Mutating an antibody Fv against a DUF3263 protein

The surface this Fv covers is a patch of helices and adjoining loops, mixing charged and aromatic side chains, on a DUF3263 domain-containing protein from Nocardiaceae. All complexes here are models, and all binding outcomes are predictions drawn from them rather than measurements.

Target, possibly one domain of the protein: MLEFAVRWCPYGGGEPGDILVEFGLTDQDYFTRLSTLLTTRSLATGLDEATLAALRATCQHRLASAYAPR

Starting Fv: VH: QVQLPESGPRLVKPSETLSLTCSVSGESINSGYYWWTWIRQHPGKGLEWIGNISTKGITVYSPSLKTRLTISIDTSKNQFYLRLNSATAADTAVYYCARDRFSRSGSRIHPEGMDVWGQGTTVTVSS VL: DIVMTQSPLSLPVTPGEPASISCRSSQSLVRSKGKNYLDWYLQKPGQSPQLLIYLASNRASGVPDRFSGSGSGTYFTLKISRVEAEDVGVYYCMQSIQLTHTFGQGTKVEIK

Co-folded model of the target and the binder:
């Protein structure tokens, strides 16, 4: 999950179809799980705070988009 | 022809910052699915992967160096950089920059190897 | 981190004969799509490393047919069908399955 997120981060975080094929998850489920993974865990080894912030911003943006406003 | 010359001071005093530049010539640093990589090789030893950066500034660092390491990119100058703070004699090495080729196949962006390397620059950390 | 272990560390060769180098990883280098994230590099004396093989078995551009890569999971092999004098140097495997890549310790190939 983390490797996929880092490699797709420069390009918007991954296409919905690619996320479904890779993980069997909807956008909402994937970015929710990714957001949880990014909370201060040693699993993010090798990532600096600026990169973690960029990944969290991507999650926030994609989750906001999944909740379409009226 | 794509070339990746490394440059910077060849002698660094202990506790100072080791700073190197990789200049990309023959193509735009902002092209393709490339990650721009630093590798080093201590005298008489093997290769050590240091870290890389995407054109959008996403960075990955070797855990052993992460606390002292900064990799940055300037696409307008077609360059990327290595800064290693608090240098010690253990940082004496030949430093290489490399282009790490990625491609999209199916649902993933795949690493396809570091297909272009610089000539290497020797940095000595000594008083 | 994934530890990459090469064997042998030193390989004396006779030109015209085959050579084989192995690389073992402490964890599987396969993801669900079957790709093996393992590269091979050659560093000739006094030169920068050069890519030989990527994704376990694909020859990089300009690499002669005598070089081939095989293996899956945790065990990989680089073969040279007929060694030439220009093939001397240190061969490195590298895993690329993790964000943080790691090299093997190298195999020095030299003429007997």
């Amino acid at each position: 999950m983390l490797e996929f997120a880092v490699r797709w981060c420069p390009y918007g975080g991954g296409e919905p179809g690619d996320i479904l094929v890779e993980f069997g998850l909807t956008d909402q489920d994937y970015f929710t799980r990714l957001s949880t993974l990014l909370t201060t865990r040693s699993l993010a080894t090798g990532l600096d705070e600026a990169t973690l912030a960029a990944l969290r911003a991507t999650c926030q943006h994609r989750l906001a988009s999944a909740y379409a406003p009226r | 022809q794509v070339q990746l010359p490394e440059s910077g001071p060849r002698l660094v005093k202990p506790s100072e910052t080791l700073s190197l530049t990789c200049s990309v010539s023959g193509e735009s640093i902002n092209s393709g699915y490339y990650w721009w990589t630093w590798i080093r090789q201590h005298p008489g030893k093997g290769l050590e992967w240091i870290g890389n950066i995407s054109t959008k500034g996403i960075t990955v660092y070797s855990p052993s160096l992460k606390t002292r390491l900064t990799i940055s990119i300037d696409t307008s100058k077609n360059q990327f950089y290595l800064r290693l703070n608090s240098a010690t004699a253990a940082d004496t090495a030949v430093y290489y920059c490399a282009r790490d080729r990625f491609s999209r196949s199916g649902s993933r962006i795949h690493p396809e190897g570091m297909d272009v390397w610089g000539q290497g620059t020797t940095v000595t950390v000594s008083s | 981190d994934i530890v990459m272990t090469q064997s042998p560390l030193s390989l004396p060769v006779t030109p015209g004969e085959p050579a084989s180098i192995s690389c073992r990883s402490s964890q599987s280098l396969v993801r669900s799509k079957g790709k093996n994230y393992l590269d091979w590099y050659l560093q000739k004396p006094g030169q920068s490393p050069q890519l030989l093989i990527y994704l376990a078995s694909n020859r990089a551009s300009g690499v002669p047919d005598r070089f081939s890569g095989s293996g899956s999971g945790t065990y990989f092999t680089l073969k040279i069908s007929r060694v030439e004098a220009e093939d001397v140097g240190v061969y490195y495997c590298m895993q690329s399955i993790q964000l943080t890549h790691t090299f093997g310790q190298g195999t020095k190939v030299e003429i007997k």

Numbering runs sequentially along each chain, not by an antibody scheme. Binder residues are marked VH or VL. Each mutant is built on and compared with the current lead, initially the starting Fv.

VL R31 rests against target E3, and VL L99 against target E3 and V6. With R to S at position 31 and L to I at position 99, does the binder become less sticky?

Prediction: Yes, less sticky. No reliable pose emerges. Losing a positive charge near a glutamate or reshaping the leucine contact could be responsible.

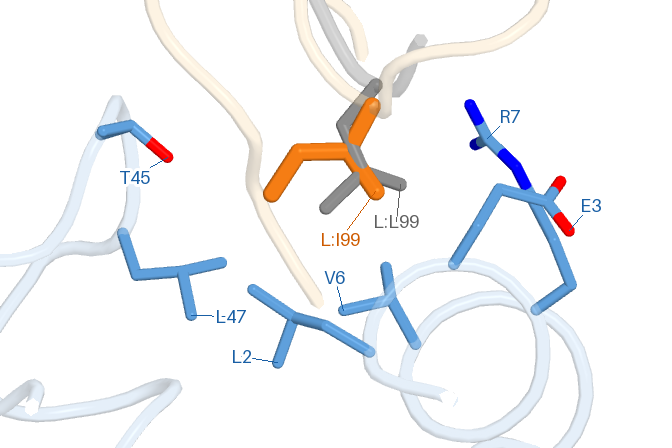
VL L99I near target L2, E3, V6 and R7, with the old side chain gray, the new one orange and target residues blue. The close-ups each come from a single predicted structure, whose polar contacts are dashed; some don't hold up in repeat predictions, and the text doesn't count them.

VH Y33 lies against target Y11, while VH R104 contacts target W8 and forms a salt bridge with D18. Do Y to V at position 33 and R to K at position 104 affect binding?

Prediction: They seem to: binding improves, and this mutant becomes the current lead. VH V33 only grazes target Y11, VH K104 settles against that ring, and VH R108 leaves target F4. Smaller side chains may fit better around Y11, but neither mutation can be credited alone.

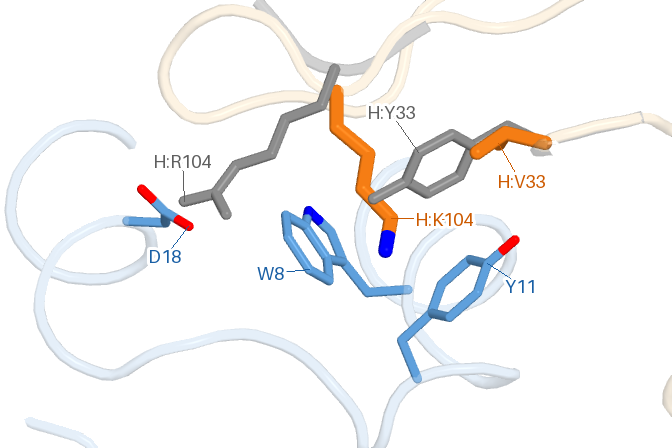
VH R104K and Y33V with target W8, Y11 and D18.

VH S107 contacts target D18 and V21, hydrogen-bonds to E22 and makes a backbone hydrogen bond to W8. Does S to W at position 107 push affinity up or down?

Prediction: Down. Tryptophan keeps the other contacts but loses the bond to target W8. VL R31 also leaves target E3, while VH Y61 gains a hydrogen bond to target D48. The bulky ring probably keeps the loop from seating closely.

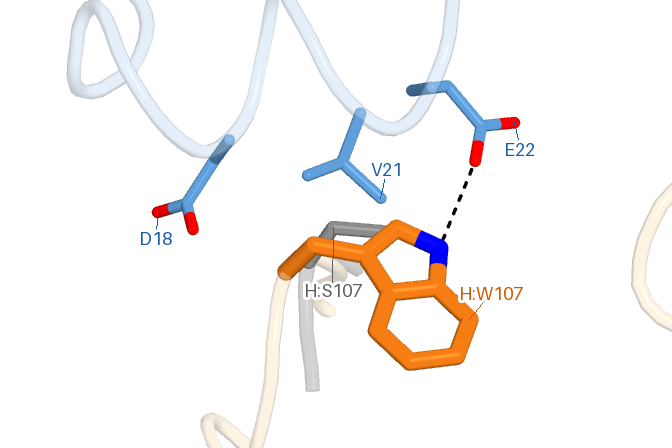
VH S107W with target D18, V21 and E22.

VH Y61 shares a backbone-to-backbone hydrogen bond with target G46 and rests on D48; VL I97 brushes target E3. With Y to R at VH position 61 and I to D at VL position 97, does the binder become less sticky?

Prediction: No, about equally sticky, so the current lead stays. VH R61 keeps both contacts and bonds to the target L47 backbone. VL D97 and S96 make backbone hydrogen bonds to target R7, and VH K104 pairs with target D18. However, VH W35 trades target V6 and R7 for P10, and VH T59 loses its bond to target D48. Gains and losses apparently cancel.

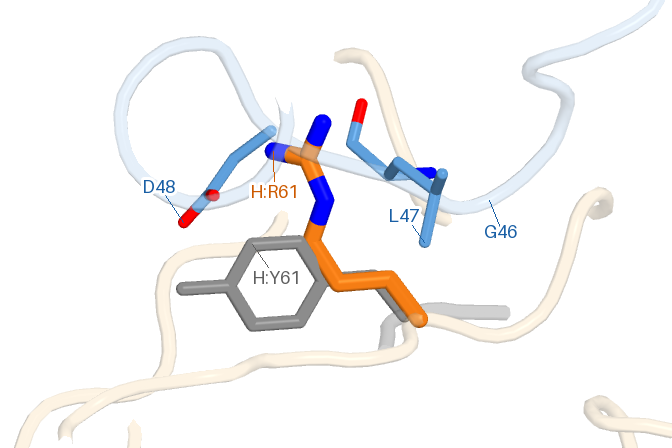
VH Y61R with target G46, L47 and D48.

VH V60 lightly touches target V6, T45, G46 and L47, beside VH Y61 on target G46 and D48. Do V to N at position 60 and Y to T at position 61 affect binding?

Prediction: They seem to: binding weakens sharply. VH N60 only grazes target V6, and VH T61 has no lasting contact. The pose shifts, adding contacts with target R7 and Y11 but breaking the bonds from VH T59 to target D48 and T51. This CDR-H2 stretch likely anchors the Fv.

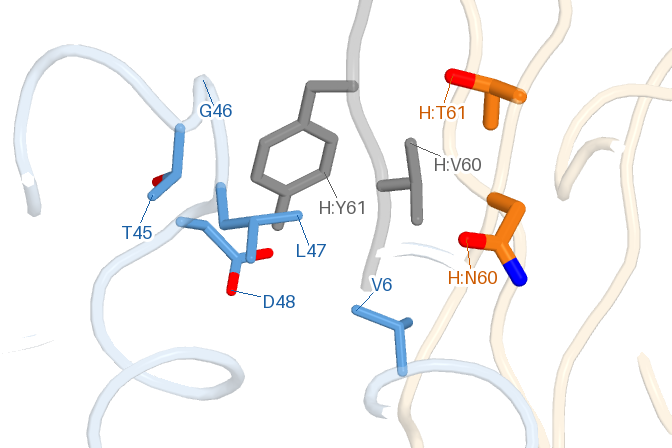
VH V60N and Y61T with target V6, T45, G46, L47 and D48.

VH K104 lies against target Y11, and VL T100 skims target T45 and G46. Do K to R at VH position 104 and T to L at VL position 100 push affinity up or down?

Prediction: Far down, with no dependable pose. The starting Fv accommodates arginine at 104, so leucine crowding the target loop is a plausible cause, though it is not isolated.

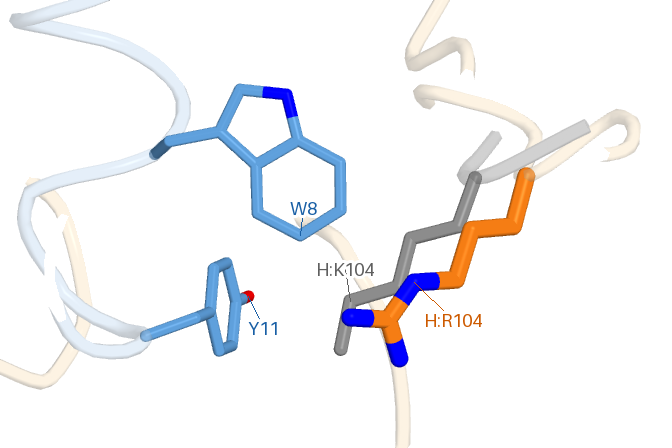
VH K104R with target W8 and Y11.

VH I109 nestles against target R7, W8 and Y11, and VL L99 against target E3 and V6. With I to L at VH position 109 and L to E at VL position 99, does the binder become less sticky?

Prediction: Yes, much less sticky. The model finds no convincing placement. Glutamate puts a negative charge beside target E3 and removes a hydrophobic partner for V6, making it the likelier cause.

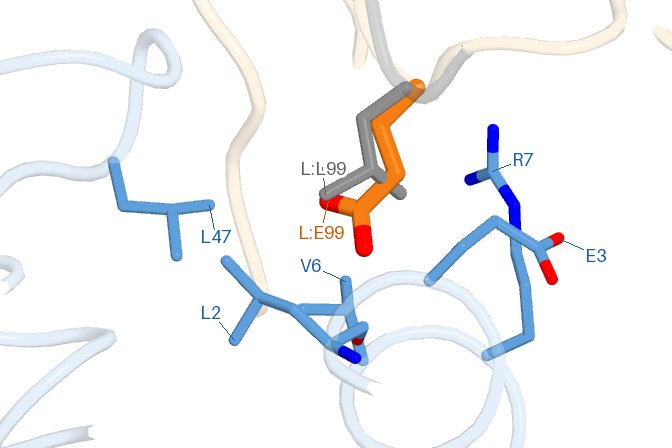
VL L99E, laid onto the earlier design's pose, near target L2, E3, V6 and R7.

VH K104 contacts target Y11, and VL I97 just reaches target E3. Do K to R at VH position 104 and I to K at VL position 97 affect binding?

Prediction: They seem to: binding weakens greatly, leaving no trustworthy pose. Lysine might suit target E3, but it could also be repelled by nearby R7. The arginine's share is unresolved.

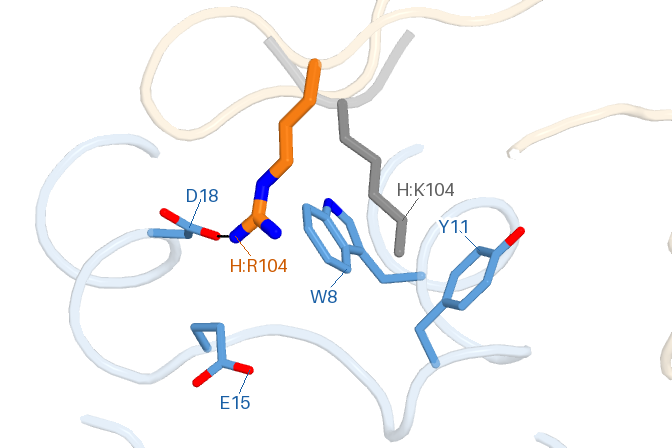
VH K104R with target W8, Y11, E15 and D18.

VH F102 presses on target R7, which VH I109 also contacts along with W8 and Y11. Do F to A at position 102 and I to L at position 109 push affinity up or down?

Prediction: Far down. The pose becomes uncertain. An aromatic ring is a good partner for arginine, so removing it probably costs more than the conservative leucine swap.

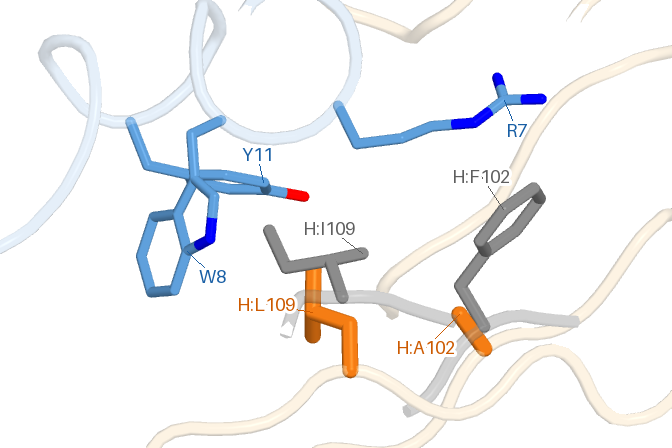
VH I109L and F102A, laid onto the earlier design's pose, with target R7, W8 and Y11.

VH G57 has no consistent target contact, and VL T100 skims target T45 and G46. With G to P at VH position 57 and T to D at VL position 100, does the binder become less sticky?

Prediction: Yes, far less sticky, with no credible pose. Proline may distort CDR-H2, or aspartate may sit poorly against the target loop.

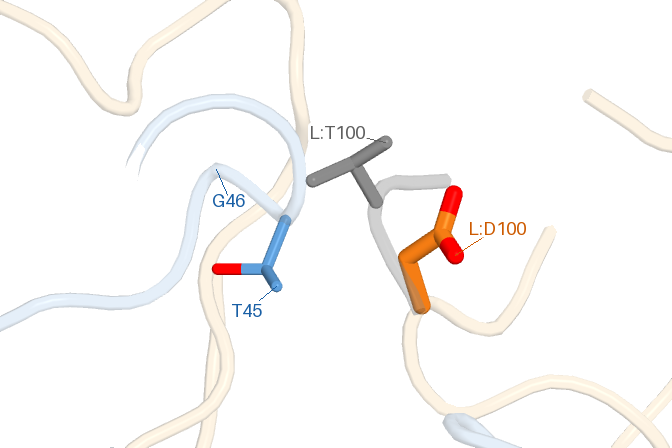
VL T100D with target T45 and G46.

VH F102 rests on target R7, and VL K33 brushes target V21 and E22. Do F to Y at VH position 102 and K to Y at VL position 33 affect binding?

Prediction: They seem to: binding weakens markedly, and no pose is secure. The added hydroxyl at 102 may not fit, or the lysine's charge near target E22 may be missed.

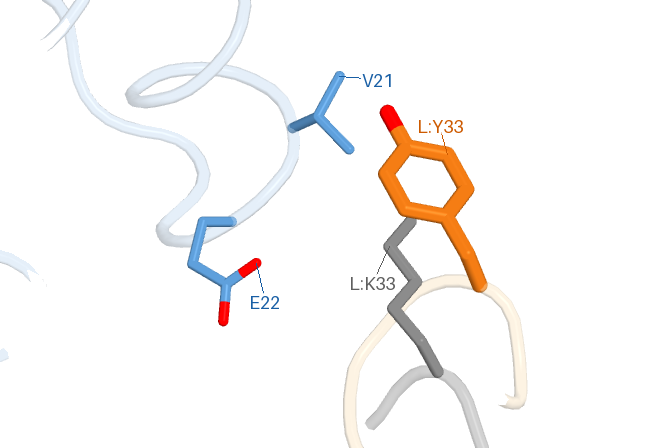
VL K33Y with target V21 and E22.

VH I109 sits against target R7, W8 and Y11. Does I to R at position 109 push affinity up or down?

Prediction: Far down. This mutation alone leaves no reliable pose, probably because it forces a positive charge against target R7 in a largely aromatic site.

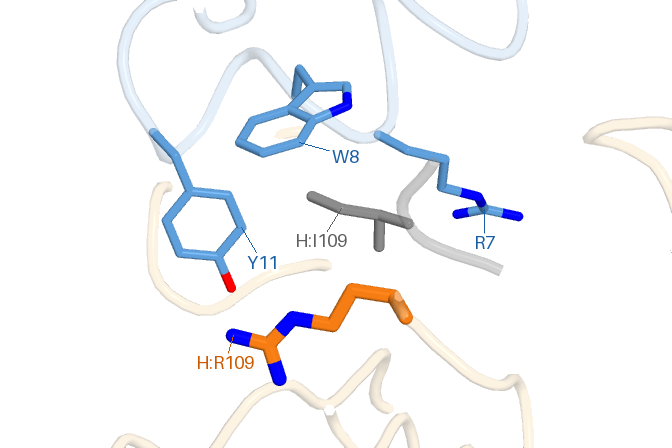
VH I109R, laid onto the earlier design's pose, with target R7, W8 and Y11.

VH G57 makes no lasting contact, and VL H101 grazes target R7. With G to N at VH position 57 and H to D at VL position 101, does the binder become less sticky?

Prediction: No, it becomes stickier, and this mutant is now the current lead. VH N57 brushes target T51, VL D101 has no steady partner, and VL R31 leaves target E3. These contacts do not explain the gain; longer-range attraction between the aspartate and target R7 is one possibility.

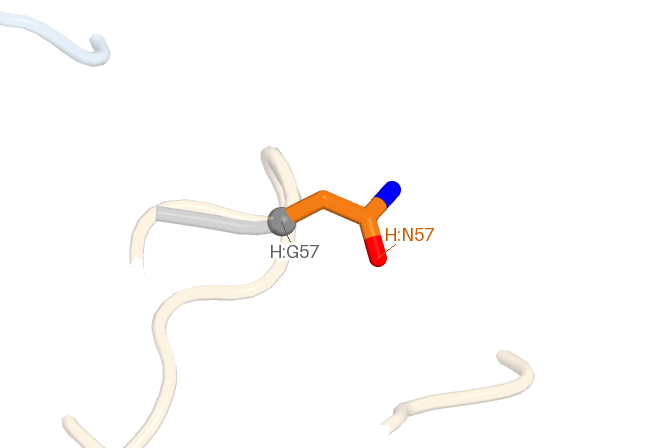
VH G57N, with no target residue close enough to be drawn.

VH I109 still contacts target R7, W8 and Y11. Does I to L at position 109, on its own, affect binding?

Prediction: It seems to: binding improves, giving a new current lead. Leucine keeps the same partners, and VH R108 regains target F4. Branching farther from the backbone may fit the site better. This points to VL L99E and VH F102A as the trouble in the earlier pairings, although those used a different lead.

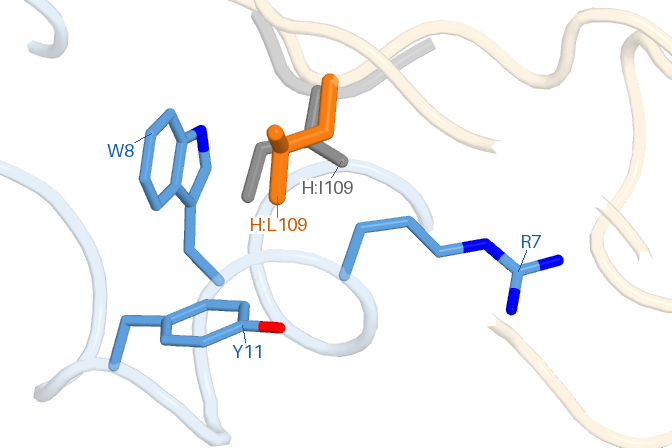
VH I109L with target R7, W8 and Y11.

VH R108 forms salt bridges with target E3 and E22 and lies against F4. Does R to K at position 108 push affinity up or down?

Prediction: Down. Lysine keeps target F4 and E22 but loses E3. Arginine's broad guanidinium group seems better able to span both glutamates.

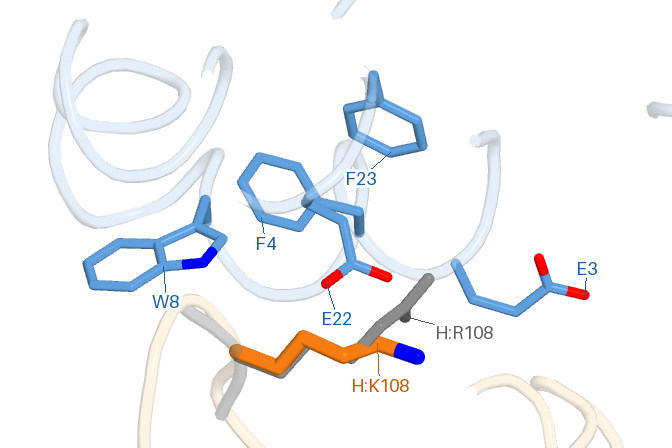
VH R108K with target E3, F4, W8, E22 and F23.

In the current lead, VH K104 contacts target W8 and pairs with D18, while VH L109 meets target R7, W8 and Y11. With K to R at position 104 and L to I at position 109, does the binder become less sticky?

Prediction: Yes, less sticky. VH R104 moves from target W8 and D18 to Y11, and VH I109 keeps the leucine's partners. VH V33 loses target Y11, and VH R108 loses target F4. Undoing the helpful leucine could explain the drop, so the arginine's role remains uncertain.

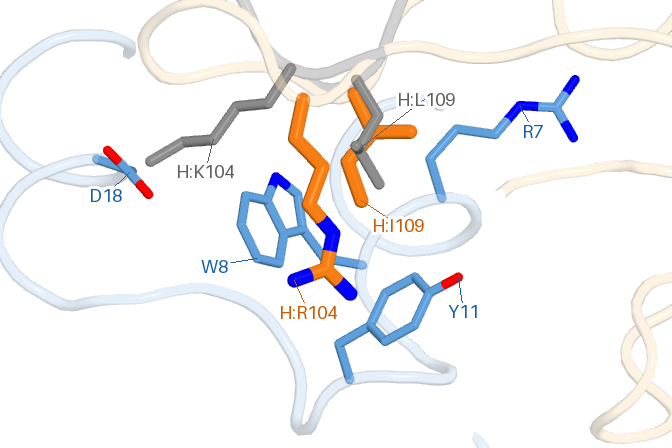
VH L109I and K104R with target R7, W8, Y11 and D18.

The best design carries VH Y33V, G57N, R104K and I109L plus VL H101D. It has a confidently modelled interface and is predicted to bind far better than the starting Fv.

Final Fv: VH: QVQLPESGPRLVKPSETLSLTCSVSGESINSGVYWWTWIRQHPGKGLEWIGNISTKNITVYSPSLKTRLTISIDTSKNQFYLRLNSATAADTAVYYCARDRFSKSGSRLHPEGMDVWGQGTTVTVSS VL: DIVMTQSPLSLPVTPGEPASISCRSSQSLVRSKGKNYLDWYLQKPGQSPQLLIYLASNRASGVPDRFSGSGSGTYFTLKISRVEAEDVGVYYCMQSIQLTDTFGQGTKVEIK

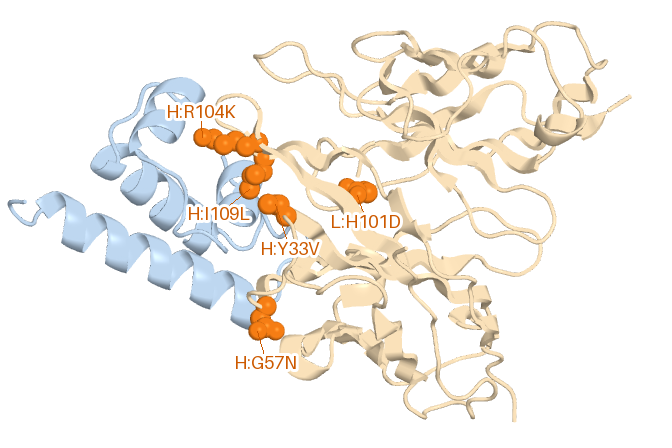
The whole final complex, target pale blue and binder pale orange, with side chains that differ from the start as orange spheres.

Against this target, the predictions favor a closely fitting CDR-H3: leucine at VH 109 against target R7, W8 and Y11, arginine at VH 108 spanning target E3 and E22, and small serine rather than tryptophan at VH 107. Evidence from paired mutations also supports phenylalanine at VH 102 on target R7, lysine at VH 104 with valine at VH 33, and asparagine at VH 57 with aspartate at VL 101.

The models also favor keeping VH W35 on target V6 and R7, VL L99 on target L2, E3 and V6, and the grip of VH T59, Y61 and K66 on target G46, L47, D48 and T51. They disfavor positive charge at VH 109 and, less certainly, negative charge at VL 99, proline at VH 57, replacing VL T100, or changes at VH 60 and 61 that break the backbone bond to target G46.